Nanobody substitutions against a polymerase nucleotidyl transferase domain

The starting design is a 113-residue nanobody that sits against a polymerase nucleotidyl transferase domain-containing protein from Verrucomicrobiota. Structures and binding outcomes here are all computed, and none has been checked by experiment.

Target: MKVAPSELQIVLAILRETIPGEEVLAFGSRVFGNAKMTSDLDIVFKSPIDKTQQLKAAFDDSDLPFRVDVLYWEKIPESFHKNILKHCEVLQAKS

Starting design: DVQLVESGGGLVQPGGSLRLSCAASESTFSRNPMAWYRQGPGEQRELVAVIMSRGTALYADSVKGRFTISRDNAKNMVYLLMSNLRPEDTAVYYCNRLGYEPWGQGTQVTVSS

Here is the predicted structure of the unmutated complex.
Amino acid sequence: MKVAPSELQIVLAILRETIPGEEVLAFGSRVFGNAKMTSDLDIVFKSPIDKTQQLKAAFDDSDLPFRVDVLYWEKIPESFHKNILKHCEVLQAKS
Amino acid sequence: DVQLVESGGGLVQPGGSLRLSCAASESTFSRNPMAWYRQGPGEQRELVAVIMSRGTALYADSVKGRFTISRDNAKNMVYLLMSNLRPEDTAVYYCNRLGYEPWGQGTQVTVSS
């Protein structure tokens, strides 16, 4: 994944604080493609509760030099799950 | 105060092309993933394509390679370029913030030989 180690630690800390124990995956250009320094980090989260706005706010308040674009898995029909899973990396495992 | 206005639909022959447009309010569009859905006669609304806020695109298998979703963030516009159209693409097409309320009126696409 095309994210600096210090940036990744910030991402993981925000996920642990904001949506603890829920699965979060990275996808998009930073996982598979031609990411630039200014490219968004695309993430998708699984949760019984829609935490989209809380996640966006937490990332927007951070020191990250890029934006994090957030997708709620339960809003995506099962037919699209393969498209996301084709090239993804686990940021946080379900616990 | 969310508004979605779809346009660009029409009657085309199989193999033809159309470009759909969607004007969205700033609050709907800004820094949100956007999507195109379609609903054929007697069918449930189906997700066709998704575009993330900076351009990562995902497509339904049925349209991959024929449809291209794009966005113009300066104008709060989403587009769907449809090529090599087939009769089964006949539907009302909706642009939306990935399944959240509200929905627009949609734009009718009819592919008929």

Numbering runs sequentially along each chain, not by an antibody scheme. The binder's CDR2 lies over target Phe27, Asp40, Asp42, Asp69 and Leu71. CDR1 meets target Lys56, Asp60 and Arg67, CDR3 reaches target Asp50 and Lys75, and the framework rests on target Phe80. Each design is compared with its parent, the best so far. Substituted residues are always the binder's, and their contact partners the target's.

The first design changes arginine 97 to lysine and tyrosine 100 to tryptophan. Arg97 grazes Gln53, while Tyr100 hydrogen-bonds to Asp50 and lies against Lys75. Is this a poorer predicted binder? Yes, it is. Neither replacement holds a steady contact, and tryptophan probably misses tyrosine's hydroxyl.

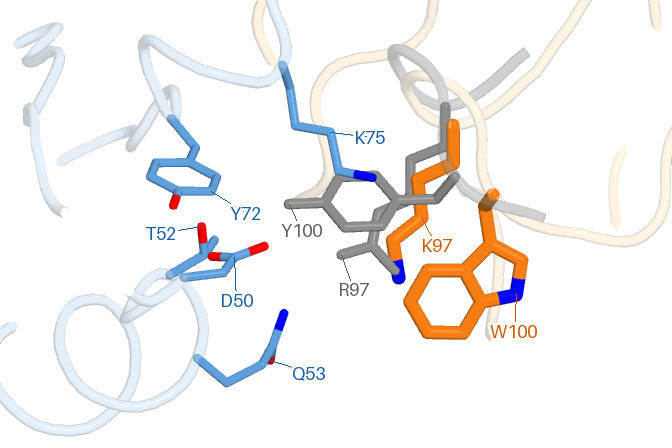
Tyrosine 100 to tryptophan and arginine 97 to lysine near target Asp50, Gln53 and Lys75, with old side chains gray, new ones orange and target residues blue. Each close-up shows one of several predicted models, with close polar atoms joined by dashes; the discussion ignores those that don't recur across predictions.

Next come asparagine 32 to glutamate and methionine 52 to lysine. Asn32 hydrogen-bonds to Lys56, and Met52 nestles among Phe27, Asp42, Asp69 and Leu71. Is predicted affinity intact? No, it drops sharply, with no reliable pose. Burying a charge beside Phe27 and Leu71 may be costly, though either substitution could be responsible.

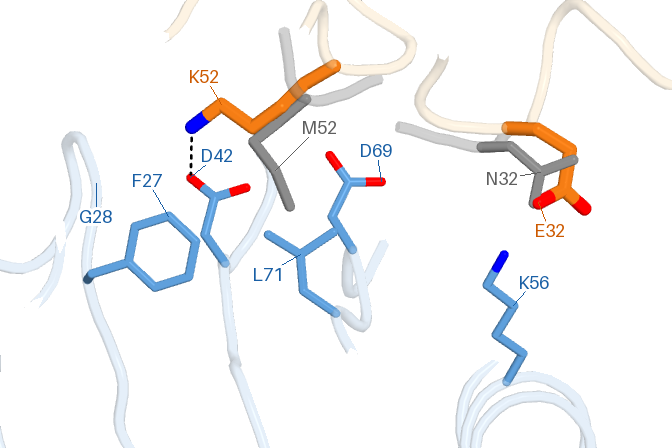
Methionine 52 to lysine and asparagine 32 to glutamate, with target Phe27, Lys56, Asp69 and Leu71.

Does arginine 97 to isoleucine, at a residue that only brushes Gln53, weaken modelled binding? Yes, greatly, and the binder cannot be placed with confidence. So faint a contact does not explain the loss; Arg97 may help shape CDR3.

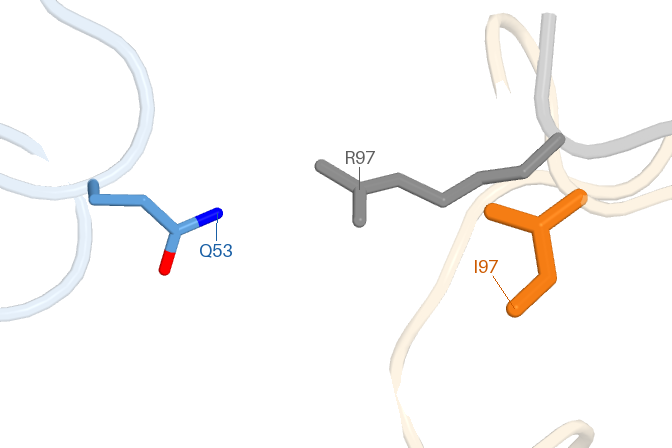
Arginine 97 to isoleucine beside target Gln53.

Another design combines arginine 31 to aspartate, serine 53 to threonine and glycine 99 to aspartate. Arg31 forms a salt bridge with Asp60 but lies against like-charged Arg67, Ser53 hydrogen-bonds to Asp40 and Asp69, and Gly99 skims Lys75. Is it worth pursuing? Not for predicted binding, which is about unchanged. Asp31 pairs with Arg67 and Thr53 holds Asp69, but binder Tyr100 loses its contacts, so gains and losses may cancel.

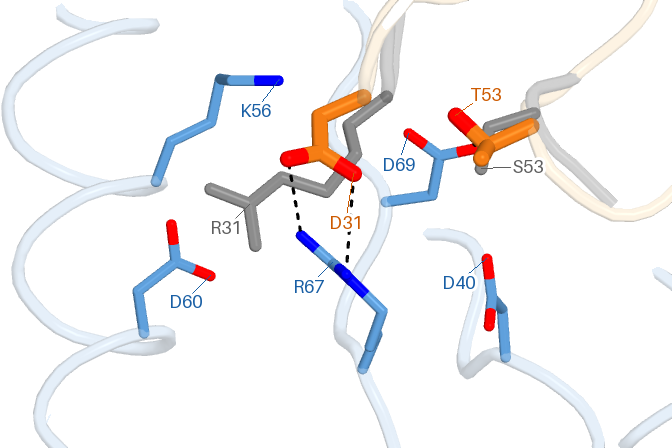
Arginine 31 to aspartate and serine 53 to threonine, with target Asp40, Asp60, Arg67 and Asp69.

Now take arginine 54 to leucine with threonine 56 to lysine. Arg54 rests on Asp40 near Arg67, and Thr56 touches Phe27 and hydrogen-bonds to Asp42. Does the pair outperform the parent? No, it is predicted to fall far short, and its pose is uncertain. Lysine may be too long for threonine's niche, although neither change is tested alone.

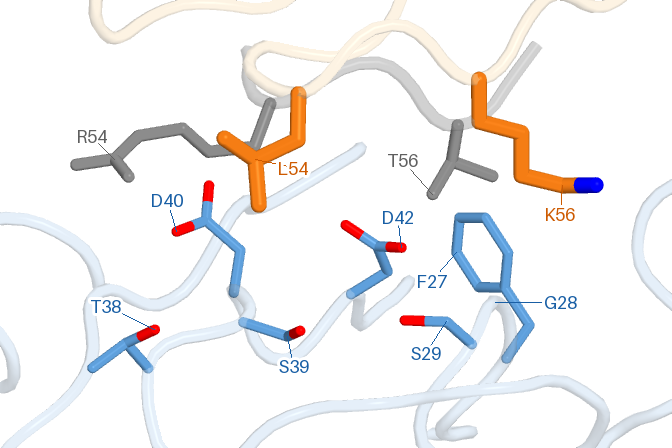
Arginine 54 to leucine and threonine 56 to lysine, with target Phe27, Asp40 and Asp42.

Methionine 52 to leucine replaces the side chain lying between Phe27, Leu71 and the aspartates. Is stronger binding predicted? No, it appears far weaker, without a dependable pose. Hydrophobicity alone seems insufficient, and a branched chain may not fit where flexible methionine does.

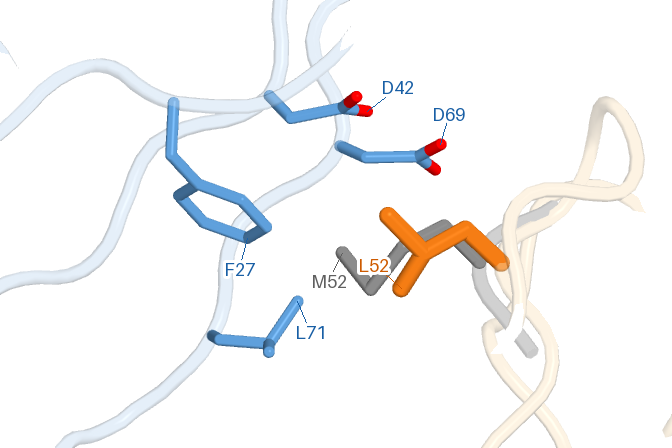
Methionine 52 to leucine among target Phe27, Asp42, Asp69 and Leu71.

Consider serine 53 to arginine, arginine 97 to lysine and tyrosine 100 to threonine. The old residues contact Asp40 and Asp69, Gln53 faintly, and Asp50 and Lys75, respectively. Is this a poorer binder in the model? Yes. Arg53 gains a salt bridge with Asp40 but crowds positive Arg67, and Thr100 loses the Asp50 bond. Those costs plausibly outweigh the new pairing.

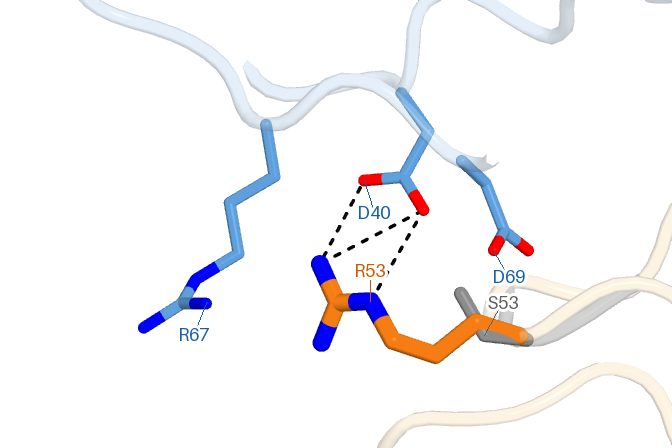
Serine 53 to arginine, with target Asp40, Arg67 and Asp69.

Serine 30 to glycine comes with serine 53 to histidine and tyrosine 100 to phenylalanine. Ser30 has no lasting contact, while the hydroxyl-bearing Ser53 and Tyr100 bond to target aspartates. Does computed affinity hold? No, it drops, and no trustworthy pose emerges. Removing those hydroxyls is one possible cause.

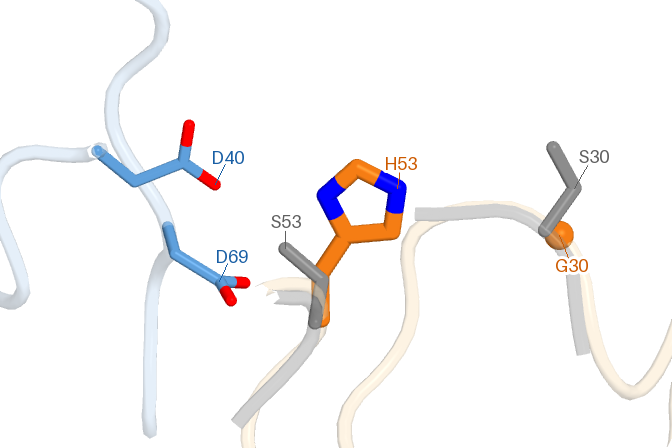
Serine 53 to histidine and serine 30 to glycine, with target Asp40 and Asp69.

Arginine 31 to glutamine neutralizes the residue between Asp60 and Arg67, whose backbone bonds to Lys56. Does it weaken predicted binding? No, binding looks unaffected. Gln31 keeps the backbone bond and still touches Arg67. The lost attraction and lost repulsion may balance.

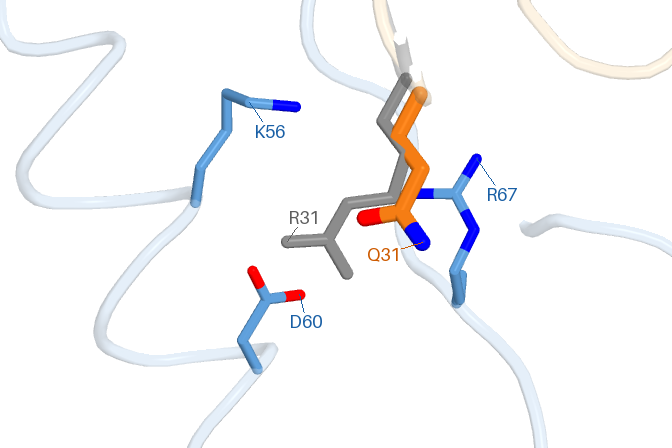
Arginine 31 to glutamine, with target Lys56, Asp60 and Arg67.

The next design makes proline 33 to histidine, methionine 52 to valine and tyrosine 100 to glutamine. Pro33 and Met52 both lean on Leu71, and Tyr100 holds Asp50 and Lys75. Is it worth pursuing? No, predicted binding is far worse, with no settled pose. Valine may share leucine's branching problem, but the causes cannot be separated.

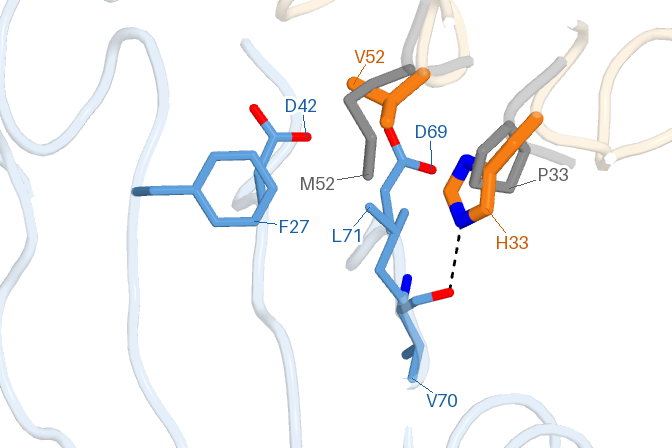
Proline 33 to histidine and methionine 52 to valine, with target Phe27, Asp69 and Leu71.

Does tyrosine 100 to tryptophan, made alone at the Asp50 and Lys75 contact, outperform the parent? No, it underperforms in the prediction. Trp100 only grazes both partners, and binder Leu98 leaves Leu71. Tyrosine's ring size and hydroxyl seem to suit this spot.

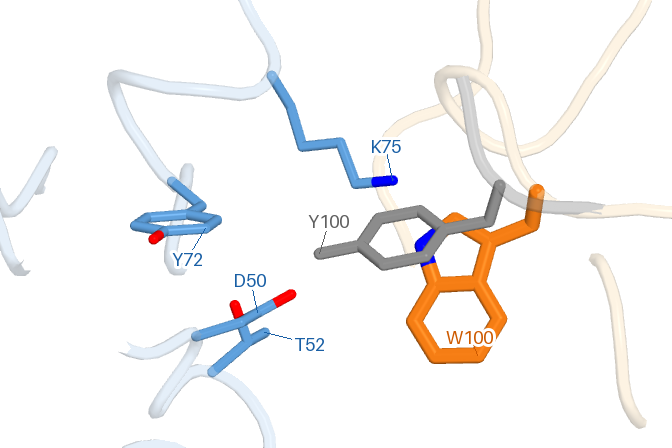
Tyrosine 100 to tryptophan, with target Asp50, Tyr72 and Lys75.

Leucine 98 to arginine, glycine 99 to alanine and tyrosine 100 to aspartate alter the CDR3 stretch that touches Leu71, Lys75 and Asp50. Is tighter binding expected? No, it appears much weaker, and the pose is unreliable. Arginine near hydrophobic Leu71 and aspartate near acidic Asp50 are both plausible mismatches.

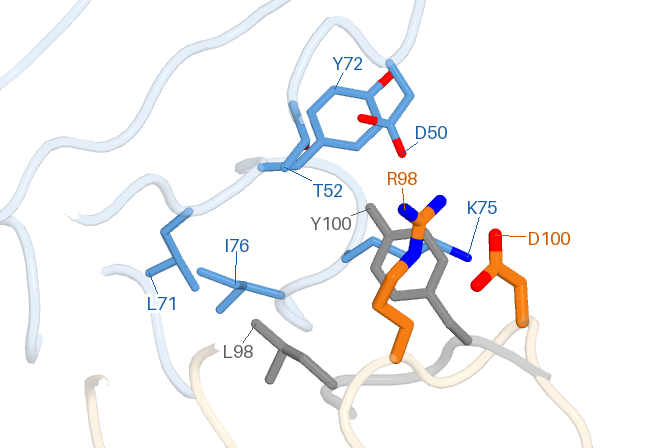
Leucine 98 to arginine and tyrosine 100 to aspartate, laid onto the parent's pose near target Asp50, Leu71 and Lys75.

Asparagine 32 to tyrosine replaces a hydrogen-bond partner of Lys56. Is the result a poorer predicted binder? No, an equivalent one. Tyr32 bonds to Gln53 instead, apparently an even trade.

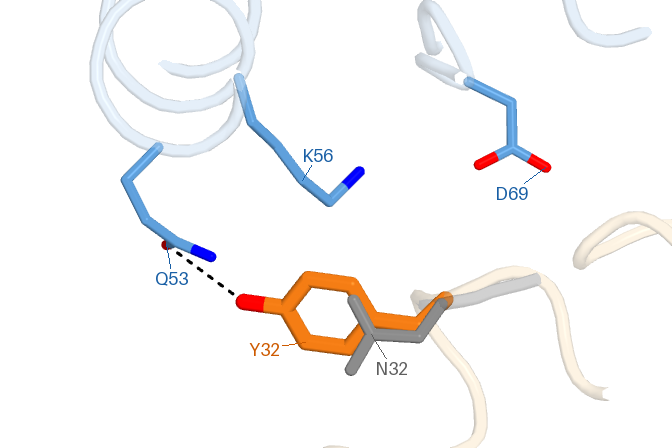
Asparagine 32 to tyrosine, with target Gln53 and Lys56.

Serine 53 to threonine is paired with arginine 54 to tyrosine. Ser53 bonds to Asp40 and Asp69, and Arg54 touches Asp40 close to Arg67. Is modelled affinity intact? It actually increases, and this design becomes the parent. Thr53 retains Asp69, while Tyr54 lies against both Asp40 and Arg67. Replacing charge repulsion with aromatic packing probably helps, though tyrosine's share is not isolated.

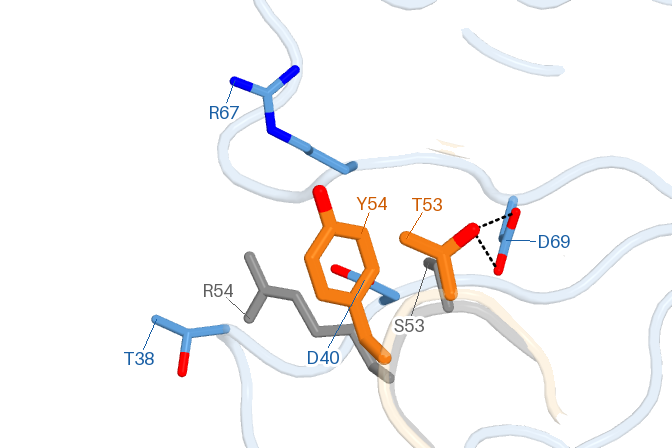
Arginine 54 to tyrosine and serine 53 to threonine, with target Asp40, Arg67 and Asp69.

On this parent come arginine 31 to tyrosine, leucine 58 to isoleucine and tyrosine 100 to valine. Arg31 pairs with Asp60, Leu58 rests on Phe80 and Ile84, and Tyr100 holds Asp50 and Lys75. Do they weaken predicted binding? Yes, severely. Ile58 touches more of the target, but Tyr31 keeps only its backbone bond and Val100 hardly reaches Lys75. The extra packing apparently cannot compensate.

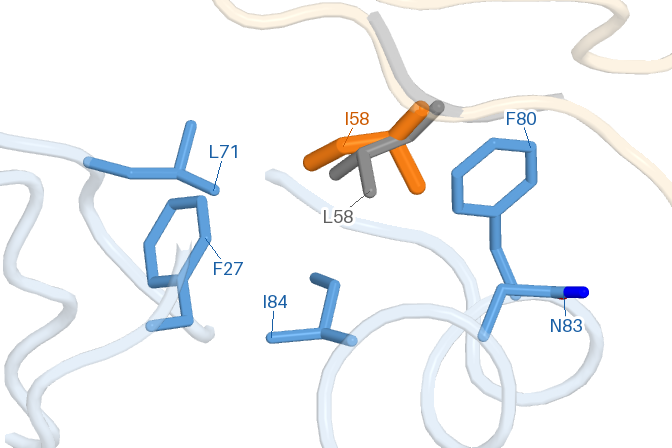
Leucine 58 to isoleucine, with target Phe27, Phe80, Asn83 and Ile84.

Another design carries proline 33 to lysine, tyrosine 59 to phenylalanine and arginine 97 to glutamine. Pro33 sits on Leu71, the Tyr59 backbone bonds to Asn83, and Arg97 brushes Gln53. Is it worth pursuing? No, computed binding is far worse. Lys33 gains a salt bridge with Asp69 and a bond to the Val70 backbone, and Phe59 keeps its bond. However, binder residues 31 and 32 release Lys56, perhaps repelled in part through the new charge nearby, and losing Arg97 may also hurt.

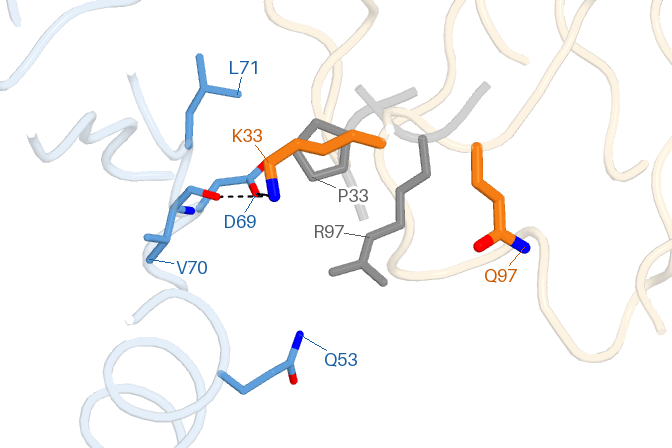
Proline 33 to lysine and arginine 97 to glutamine, with target Gln53, Asp69, Val70 and Leu71.

Now combine arginine 31 to aspartate, asparagine 32 to histidine and methionine 52 to glycine. Arg31 and Asn32 bond to Lys56, Arg31 also pairs with Asp60, and Met52 lies against Phe27, Leu71 and the aspartates. Does this outperform the parent? Yes, it is predicted to, and it becomes the new parent. The pose shifts: Asp31 forms a salt bridge with Lys56, His32 meets Gln53, and Gly52 scarcely touches the target. Removing the side chain at 52 may let CDR2 settle differently, but no single substitution can be credited.

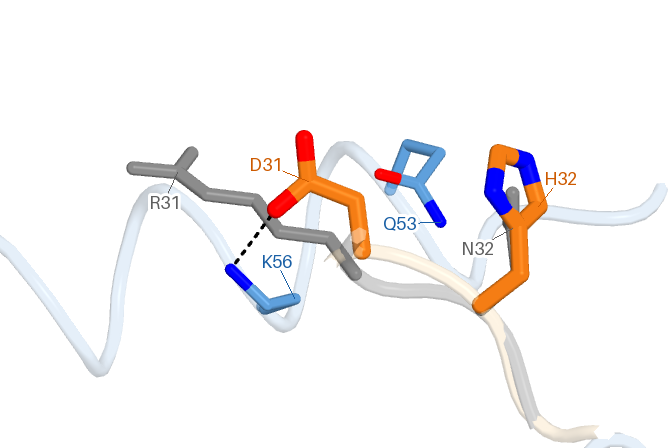
Arginine 31 to aspartate and asparagine 32 to histidine near target Gln53 and Lys56, with the old binder laid onto the new pose.

Proline 33 to asparagine changes a residue now resting on Thr52 and Leu71. Is stronger binding predicted? Yes, and the substitution is kept. Asn33 stays on Leu71 and hydrogen-bonds to Lys56 and the Val70 backbone, while binder Asp31 gives up its salt bridge. A small neutral amide, able to donate and accept hydrogen bonds, seems well matched here.

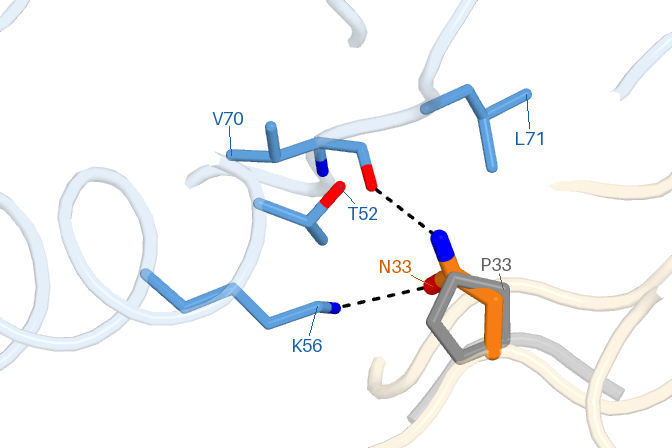
Proline 33 to asparagine, with target Thr52, Lys56, Val70 and Leu71.

This design is the best overall, predicted to bind far better than the start and with a confident interface. It carries Asp31, His32, Asn33, Gly52, Thr53 and Tyr54.

Final design: DVQLVESGGGLVQPGGSLRLSCAASESTFSDHNMAWYRQGPGEQRELVAVIGTYGTALYADSVKGRFTISRDNAKNMVYLLMSNLRPEDTAVYYCNRLGYEPWGQGTQVTVSS

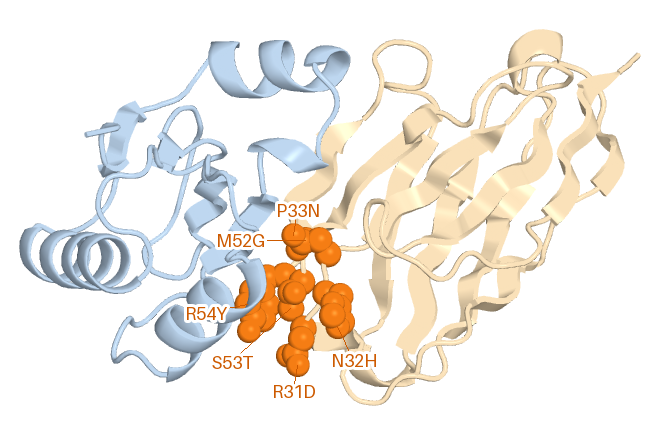
The final complex, with the target pale blue, the binder pale orange and side chains that differ from the start as orange spheres.

The predictions favor a CDR2 that lies close along target Asp69, bonding to it through the backbone of residues 53 to 56. Glycine at 52 accompanies this fit, with threonines at 53 and 56 bonding to target Lys56 and Asp42, respectively. Tyrosine suits 54, where it lies on target Arg67 and bonds to Asp60. Position 33 favors a small amide for target Lys56 and Val70, and position 100 a tyrosine for target Asp50 and Lys75. Binder Leu47, Leu58 and Ala60 supply hydrophobic cover for target Phe80, with binder Asp61 pairing with target Lys82 nearby. Positions 31 and 32 appear more tolerant.

The predictions argue against replacing binder Arg97 or Tyr100, against branched side chains at 52 and, less firmly, against new positive charges in CDR2 or at 33. Even beside the target's aspartates, an added salt bridge does not ensure better predicted binding.